Nanobody changes against an archaeal Smr domain-containing protein

The starting design was a 117-residue nanobody (VHH) that had no well-defined placement on its target, an Smr domain-containing protein from Archaea. Every structure and every judgment of binding here came from computation, not from measurement.

Target sequence: MRVKKIKTNCGDFLKLDLHFLSVWQAKEKIRQHLKIAKEFRLSGLYLIHGFNNGNKIKTYIRGGSLENSLRDRGIKSNILPVKGNPGTSGILFLPSNEYCLSEI

Starting nanobody: QVQLVESGGGLVQAGDSLRLSCAASGRSFSDFLMGWFRQAPGKERERVASIIGDDGSTDYADSVKGRFTISRDNAKRTLYLQMNTLKPEDTAVYYCAAFSDGVRAYWGQGTQVTVSS

Backbone model:
């Protein structure tokens, strides 16, 4: 799969499609891509996960578990919604500009 | 495995141009997120420029916009950085880096660029 970058007003994000993965596979892909995004000085990750309420990947990303994992690893970041796209979330590395705090 | 080797560094005068090359070995070169980074003594390594995938999307640090151009030649498996209007603050070791999905980033060993005033 080709690597894709998404340009936004909040900076450039590394795109990661998590559809059809197990939660365990999604965790590993996120971990790997976080390291690369930090090395390339990107602003964060753009995570495509889906939006059904029973979606275990969305729950991991939005439900606090990913936030706890990032904090435990010393990665300063915010997890944010993407405006108009409930099946997508962003990880925005800190420090960042304050006008990107509510959405990507 | 991917191996990256930088070349083209040297000592130049302010205002001069230099072109850096990064030779890559490995498969599918066009699948890589690639970039140039630099590190001056006592400073953190910073991103200079990047190029992504086969669509060729590029990005530059603000300090080099309009002066530096990243490009690549997939047939020669080579990444380039054209550096024009060089300034003393561009003095650093320059590194090539590459990433393909599912692998860790690969880094070259660096090439020194020194810009005298």
């Amino acid at each position: 799969m080709r690597v894709k970058k998404i340009k936004t007003n909040c900076g450039d994000f590394l795109k990661l499609d998590l559809h059809f993965l197990s939660v365990w596979q999604a965790k590993e892909k996120i971990r790997q891509h976080l390291k690369i995004a930090k090395e390339f000085r990107l602003s964060g990750l753009y995570l495509i996960h889906g939006f059904n309420n029973g979606n275990k990947i969305k729950t991991y990303i939005r439900g606090g578990s990913l936030e706890n994992s990032l904090r435990d690893r010393g990665i300063k970041s915010n997890i944010l919604p993407v405006k108009g796209n409930p099946g997508t979330s962003g990880i925005l590395f800190l420090p960042s500009n304050e006008y990107c705090l509510s959405e990507i | 495995q991917v191996q990256l080797v930088e070349s083209g560094g040297g000592l130049v005068q302010a205002g001069d141009s230099l072109r850096l090359s990064c030779a890559a070995s490995g498969r599918s070169f066009s699948d890589f997120l690639m970039g140039w980074f630099r590190q001056a003594p006592g400073k953190e390594r910073e991103r200079v420029a990047s190029i992504i995938g086969d669509d060729g999307s590029t990005d530059y640090a603000d300090s080099v916009k309009g002066r530096f151009t990243i490009s690549r030649d997939n047939a020669k498996r080579t990444l380039y950085l054209q550096m024009n209007t060089l300034k003393p603050e561009d003095t650093a070791v320059y590194y090539c880096a590459a990433f393909s999905d599912g692998v860790r980033a690969y880094w070259g060993q660096g090439t020194q660029v020194t810009v005298s005033s």

Residues are numbered sequentially along each chain, not by an antibody scheme. Each round made changes to the template, meaning the best design so far, and was compared with it.

Round 1 tried D54Y/F99R, in CDR2 and CDR3, and ranked worse. Neither the variant nor the starting design settled into a reliable position on the target, so there were no contacts to explain the difference. The starting design remained the template.

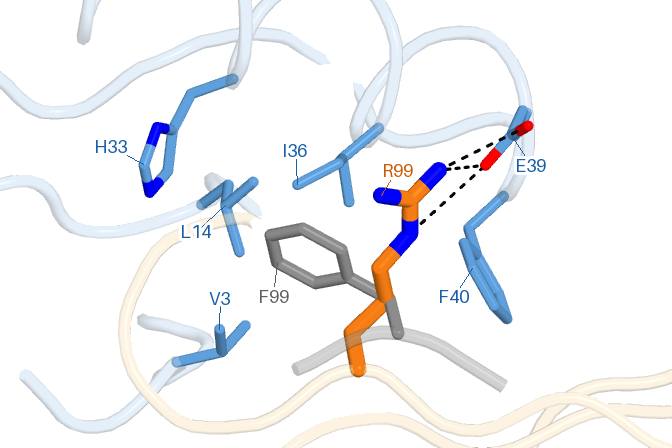
F99R with target V3, L14, H33, I36, E39 and F40, the old side chain in gray, the new one in orange and the target's residues in blue. Only one of the repeated predictions is pictured each time, with dashes for its possible hydrogen bonds; the text counts only contacts that most of the models share.

In round 2, the CDR2 pair I52F/D59E was predicted to bind far better. A defined complex appeared, with F52 lying against target V3, K4, K5 and L42. An aromatic ring suits such a patch of aliphatic side chains and lysine stems. E59 formed a salt bridge with target K5, though it also sat near the like-charged D12. The two changes could not be credited separately, and both entered the template.

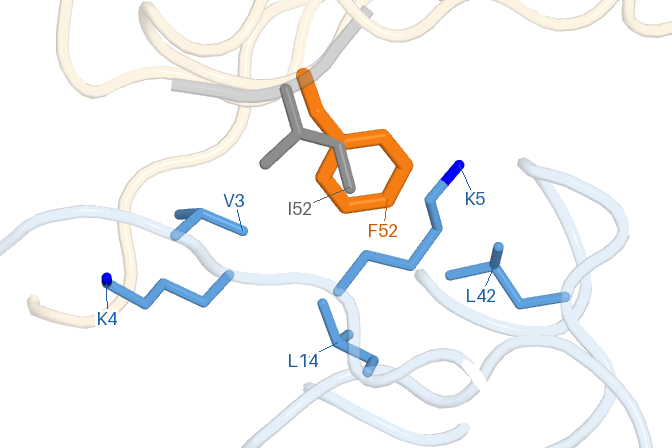
I52F with target V3, K4, K5, L14 and L42.

F52W/V103T, in round 3, ranked better. The larger W52 kept the contacts of phenylalanine and also reached target L14, which suggested fuller coverage of the hydrophobic patch. In CDR3, T103 lost the backbone hydrogen bond that valine had made to target Q32. Elsewhere, the binder's R47 and W107 gained contact with target F40 and E39 respectively, while its D101 lost a salt bridge to target K29. Both changes were carried forward.

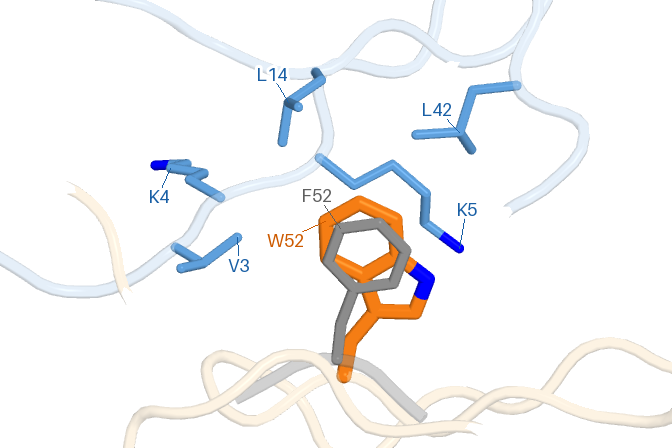
F52W with target V3, K4, K5, L14 and L42.

Round 4 tested M34Y/F99Y, which was expected to hurt. Position 34, in CDR1, only grazed target F40 with either side chain. Y99 added a hydrogen bond to target H33 and stayed against I36, but gave up phenylalanine's contacts with V3 and L14. The binder's L33, S50 and W52 also lost some packing, which may have outweighed the new bond and a salt bridge from its D55 to target K5. The template stood.

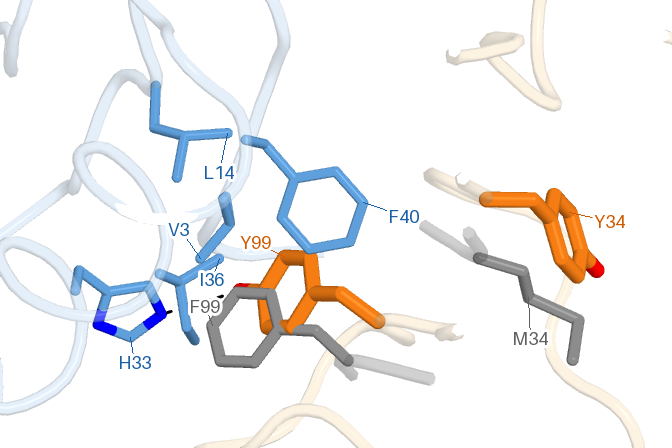
F99Y and M34Y with target V3, L14, H33, I36 and F40.

The calculation disfavored D54G/F99Y/D101E in round 5. This time Y99 kept all of phenylalanine's packing while bonding to target H33. However, G54 gave up most of aspartate's contact with target R2 and K4, and E101 remained beside target M1 without the hydrogen bond to H33. Those losses offered a plausible explanation, and the changes were dropped.

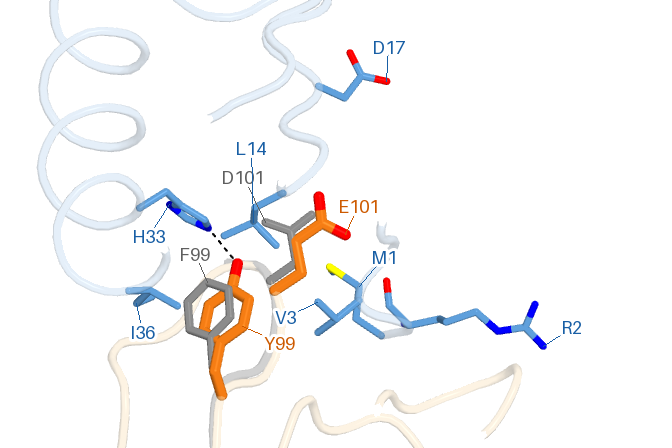
F99Y and D101E with target M1, R2, V3, L14, D17, H33 and I36.

Round 6, L33M/S57N/F99Y, ranked far worse. In CDR1, M33 left target V3 for K5 and L14 while staying on F40. In CDR2, N57 lost serine's hydrogen bond to target K5. Y99 again bonded to target H33, and traded L14 for F40. Despite some new contacts, the framework lost the salt bridge from R45 to target E39 and the hold of R47 on target F40, suggesting a less favorable seating overall. The variant was set aside.

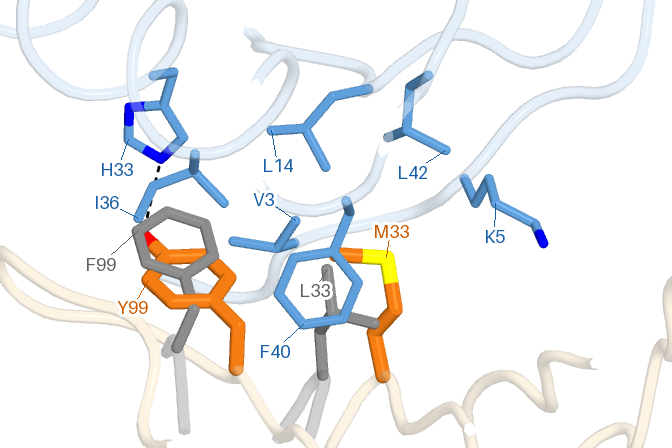
F99Y and L33M with target V3, K5, L14, H33, I36, F40 and L42.

With D31G/M34R, both in CDR1, round 7 ranked about the same. G31 lost aspartate's salt bridge to target R2, and R34 merely brushed target F40, as methionine had. The pose shifted, bringing the binder's F32 onto target V3, K4 and L14 as its L33 and W52 left V3. The new packing may have offset the losses. The template was unchanged.

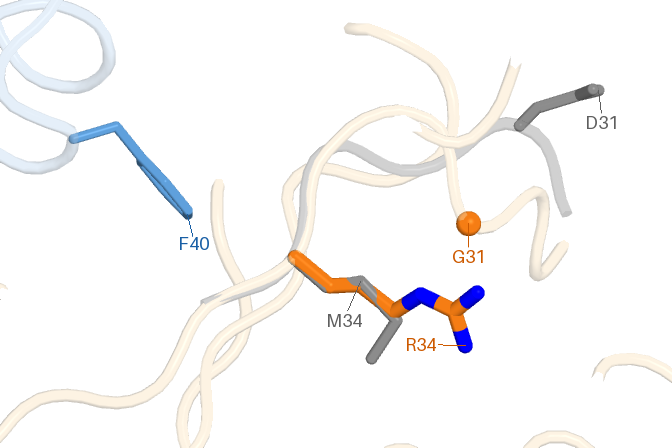
D31G and M34R with target F40, the old binder laid onto the new pose.

In round 8, S100L/G102L was predicted to diminish binding sharply. The original CDR3 residues had only lightly touched the target, S100 at V3 and G102 at K29, yet with the leucines the complex could no longer be placed reliably. The loop may have needed small residues here to fit or to hold its shape. Neither change was kept.

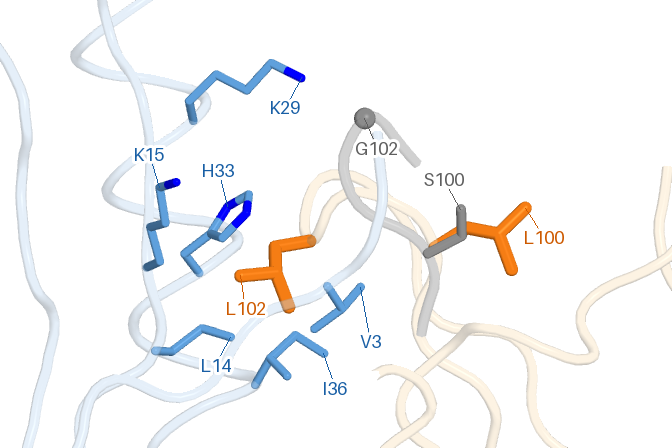
G102L and S100L with target V3, L14, K15, K29, H33 and I36, the variant laid onto the earlier design's pose.

L33I/D101T was predicted to bind far worse in round 9. I33 touched target V3 and F40 just as leucine had. T101 lost aspartate's hydrogen bond to target H33, although it rested against M1 and H33 and bonded to K29 through its backbone. The binder's R47 also lost its hydrogen bond to the backbone of target F40. These modest differences did not readily explain so large a drop, and the template stayed.

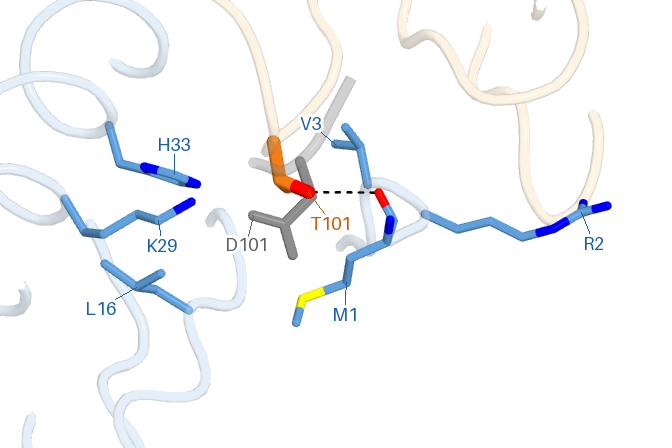
D101T with target M1, R2, V3, L16, K29 and H33.

Round 10 combined M34L/D54Y/F99L and was strongly disfavored. L34 made no lasting contact. Y54 spread along target R2 through K5 and bonded to the K5 backbone, while L99 kept target V3 and I36 but exchanged L14 and H33 for F40. The framework rearranged, with F37 and R45 losing target E39 and W107 bonding to it instead. As in round 6, a large drop accompanied loss of the R45 salt bridge. The changes were discarded.

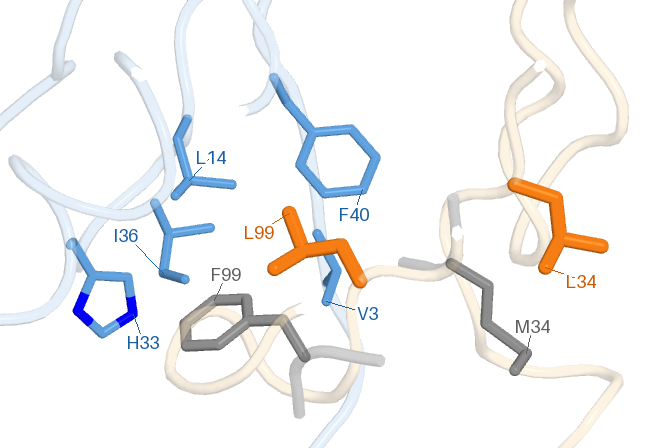
F99L and M34L with target V3, L14, H33, I36 and F40.

S50G/D54E, in round 11, ranked far worse. Without a side chain, G50 in CDR2 scarcely reached target F40. E54 kept target R2 and K4 and added a hydrogen bond to the K5 backbone. The binder's R47 moved its hydrogen bond from the backbone of target F40 to that of E39, with its positive charge close to target R41. Looser packing around F40 and this repulsion were possible causes. The template was retained.

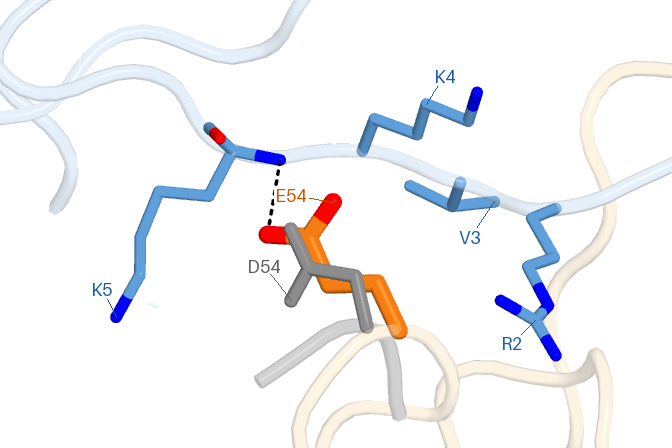
D54E with target R2, V3, K4 and K5.

Round 12 introduced E59Q/F99T/A105L, which was predicted to boost binding. Q59 gave up the salt bridge to target K5 but removed a negative charge beside target D12, and the binder's D55 now paired with K5. In CDR3, the smaller T99 touched only target I36, while L105 covered I36, E39 and F40, which alanine had hardly reached. The binder's S100 gained a backbone-to-backbone hydrogen bond with target V3, and its D101 now bonded to target H33 through the backbone instead of the side chain. Moving bulk from 99 to 105 may have let the loop settle closer, although no change was tested alone. All three joined the template.

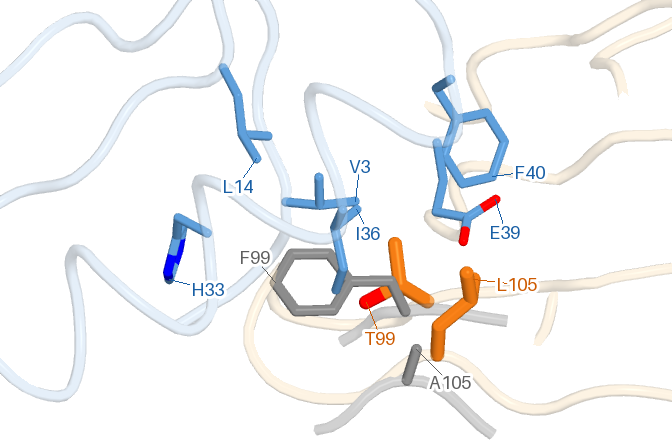
F99T and A105L with target V3, L14, H33, I36, E39 and F40.

In round 13, D31V/S50D was expected to hurt. V31 lost the salt bridge to target R2, and the binder's F32 again moved in as its L33 and W52 left target V3. D50 still lay against target F40, but a carboxylate is a poor partner for an aromatic face, and the binder's R47 lost its bond to the F40 backbone. Either change could have been responsible, and neither was kept.

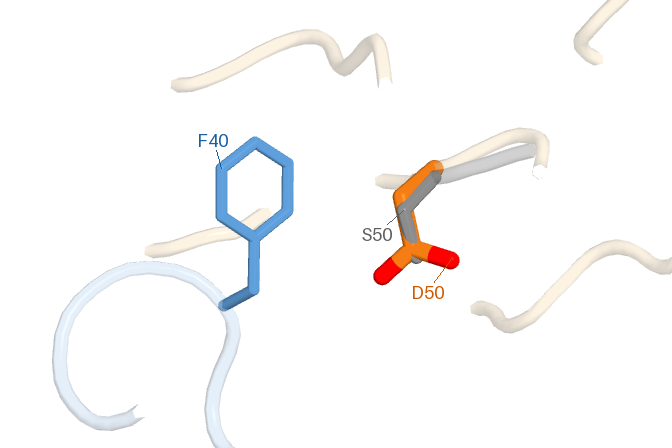
S50D with target F40.

Round 14, D54K/D101N, was predicted to bind far worse. K54 put a positive charge near target K4, on an already basic stretch. N101 lost the backbone hydrogen bond to target H33 and only skimmed M1, V3 and H33. The binder's D31 also lost packing against target R2, and its L33 and W52 left V3. Removing two acidic residues from beside this basic surface probably contributed. The template stood.

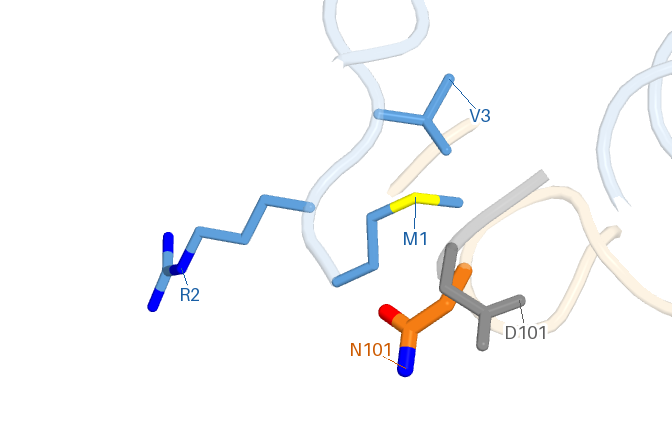
D101N with target M1, R2 and V3.

S100H/G102V ranked worse in round 15. H100 lost the backbone pairing with target V3. V102 nestled against target V3, Q32, H33 and I36 but no longer made glycine's backbone hydrogen bond to H33, and the binder's L33 and W52 came off V3. Together with round 8, this suggested that the loop fitted best with small side chains here. The variant was dropped.

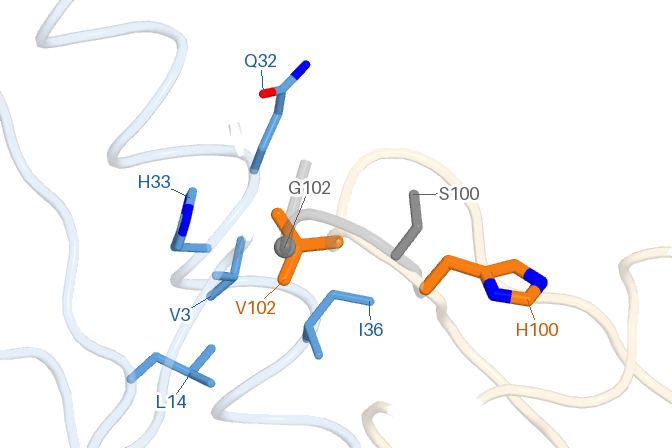
G102V and S100H with target V3, L14, Q32, H33 and I36.

The calculation disfavored the CDR1 pair F32L/G35A in round 16. L32 lost phenylalanine's faint contact with target V3, while A35 pressed against target F40, which glycine had only grazed. The contacts did not explain the decline, and the template was left as it was.

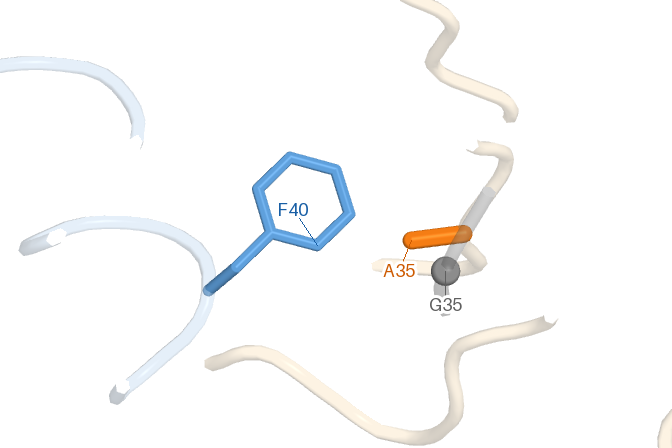
G35A with target F40.

In round 17, D31R/T99V was predicted to bind worse. R31 replaced the acidic partner of target R2 with a like charge and made no persistent contact. V99, similar in shape to threonine but lacking its hydroxyl, kept target I36 and added F40. The binder's F32 moved onto target V3, K4 and L14, while its L33 lost V3 and its W52 lost V3 and K4. Similar shifts had accompanied every replacement of D31, suggesting that its salt bridge helped position CDR1. These changes were not adopted.

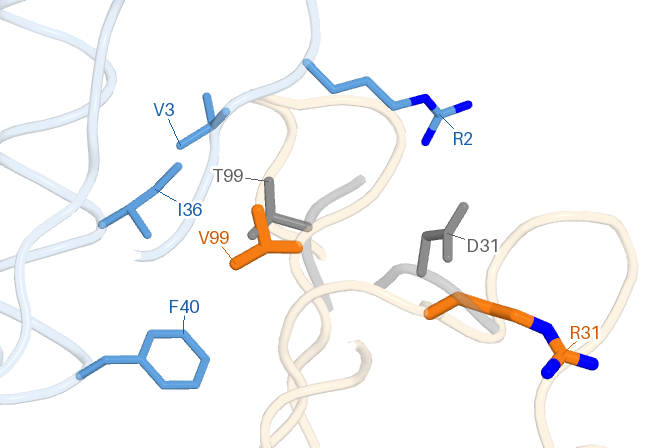
T99V and D31R with target R2, V3, I36 and F40.

The best design overall was the template from round 12, carrying I52W/D59Q/F99T/V103T/A105L relative to the start. It ranked far better than the starting design and had a confidently predicted interface.

Final nanobody: QVQLVESGGGLVQAGDSLRLSCAASGRSFSDFLMGWFRQAPGKERERVASIWGDDGSTQYADSVKGRFTISRDNAKRTLYLQMNTLKPEDTAVYYCAATSDGTRLYWGQGTQVTVSS

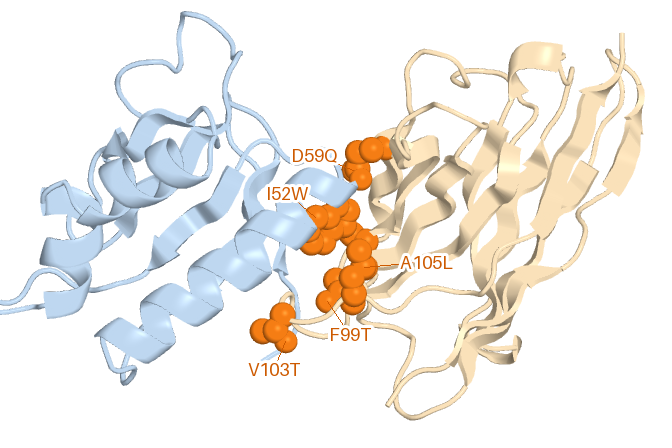
The whole final complex, with the target in pale blue, the binder in pale orange and the side chains that differ from the start as orange spheres.

The predictions favored a binder that covered both the target's basic N-terminal stretch and its helix running from K29 to F40. On the first, they favored a large aromatic at binder position 52, with tryptophan spanning target V3, K4, K5, L14 and L42. Acidic and polar residues surrounded it: binder D31 paired with target R2, and binder D55 and S57 with target K5. Neutral Q59 sat near the target's acidic D12.

On the helix, the favored design enclosed target F40 with binder L33, F37, R47, S50 and L105, while framework R45 paired with target E39. It combined a small T99 against target I36 with the larger, hydrophobic L105. Between them, binder S100 bonded through its backbone to target V3, binder D101 and G102 did the same to target H33, and binder T103 rested on target K29 and Q32.

The predictions argued against bulk at binder positions 100 and 102, positive charge at 31 or 54, and glycine or aspartate at 50. Every variant that replaced D54 or D101, or put tyrosine at 99, also ranked worse. Because changes always came in combination, these preferences remained inferences, but added contacts were generally not favored when they came at the cost of the existing hold on target V3, H33, E39 or F40.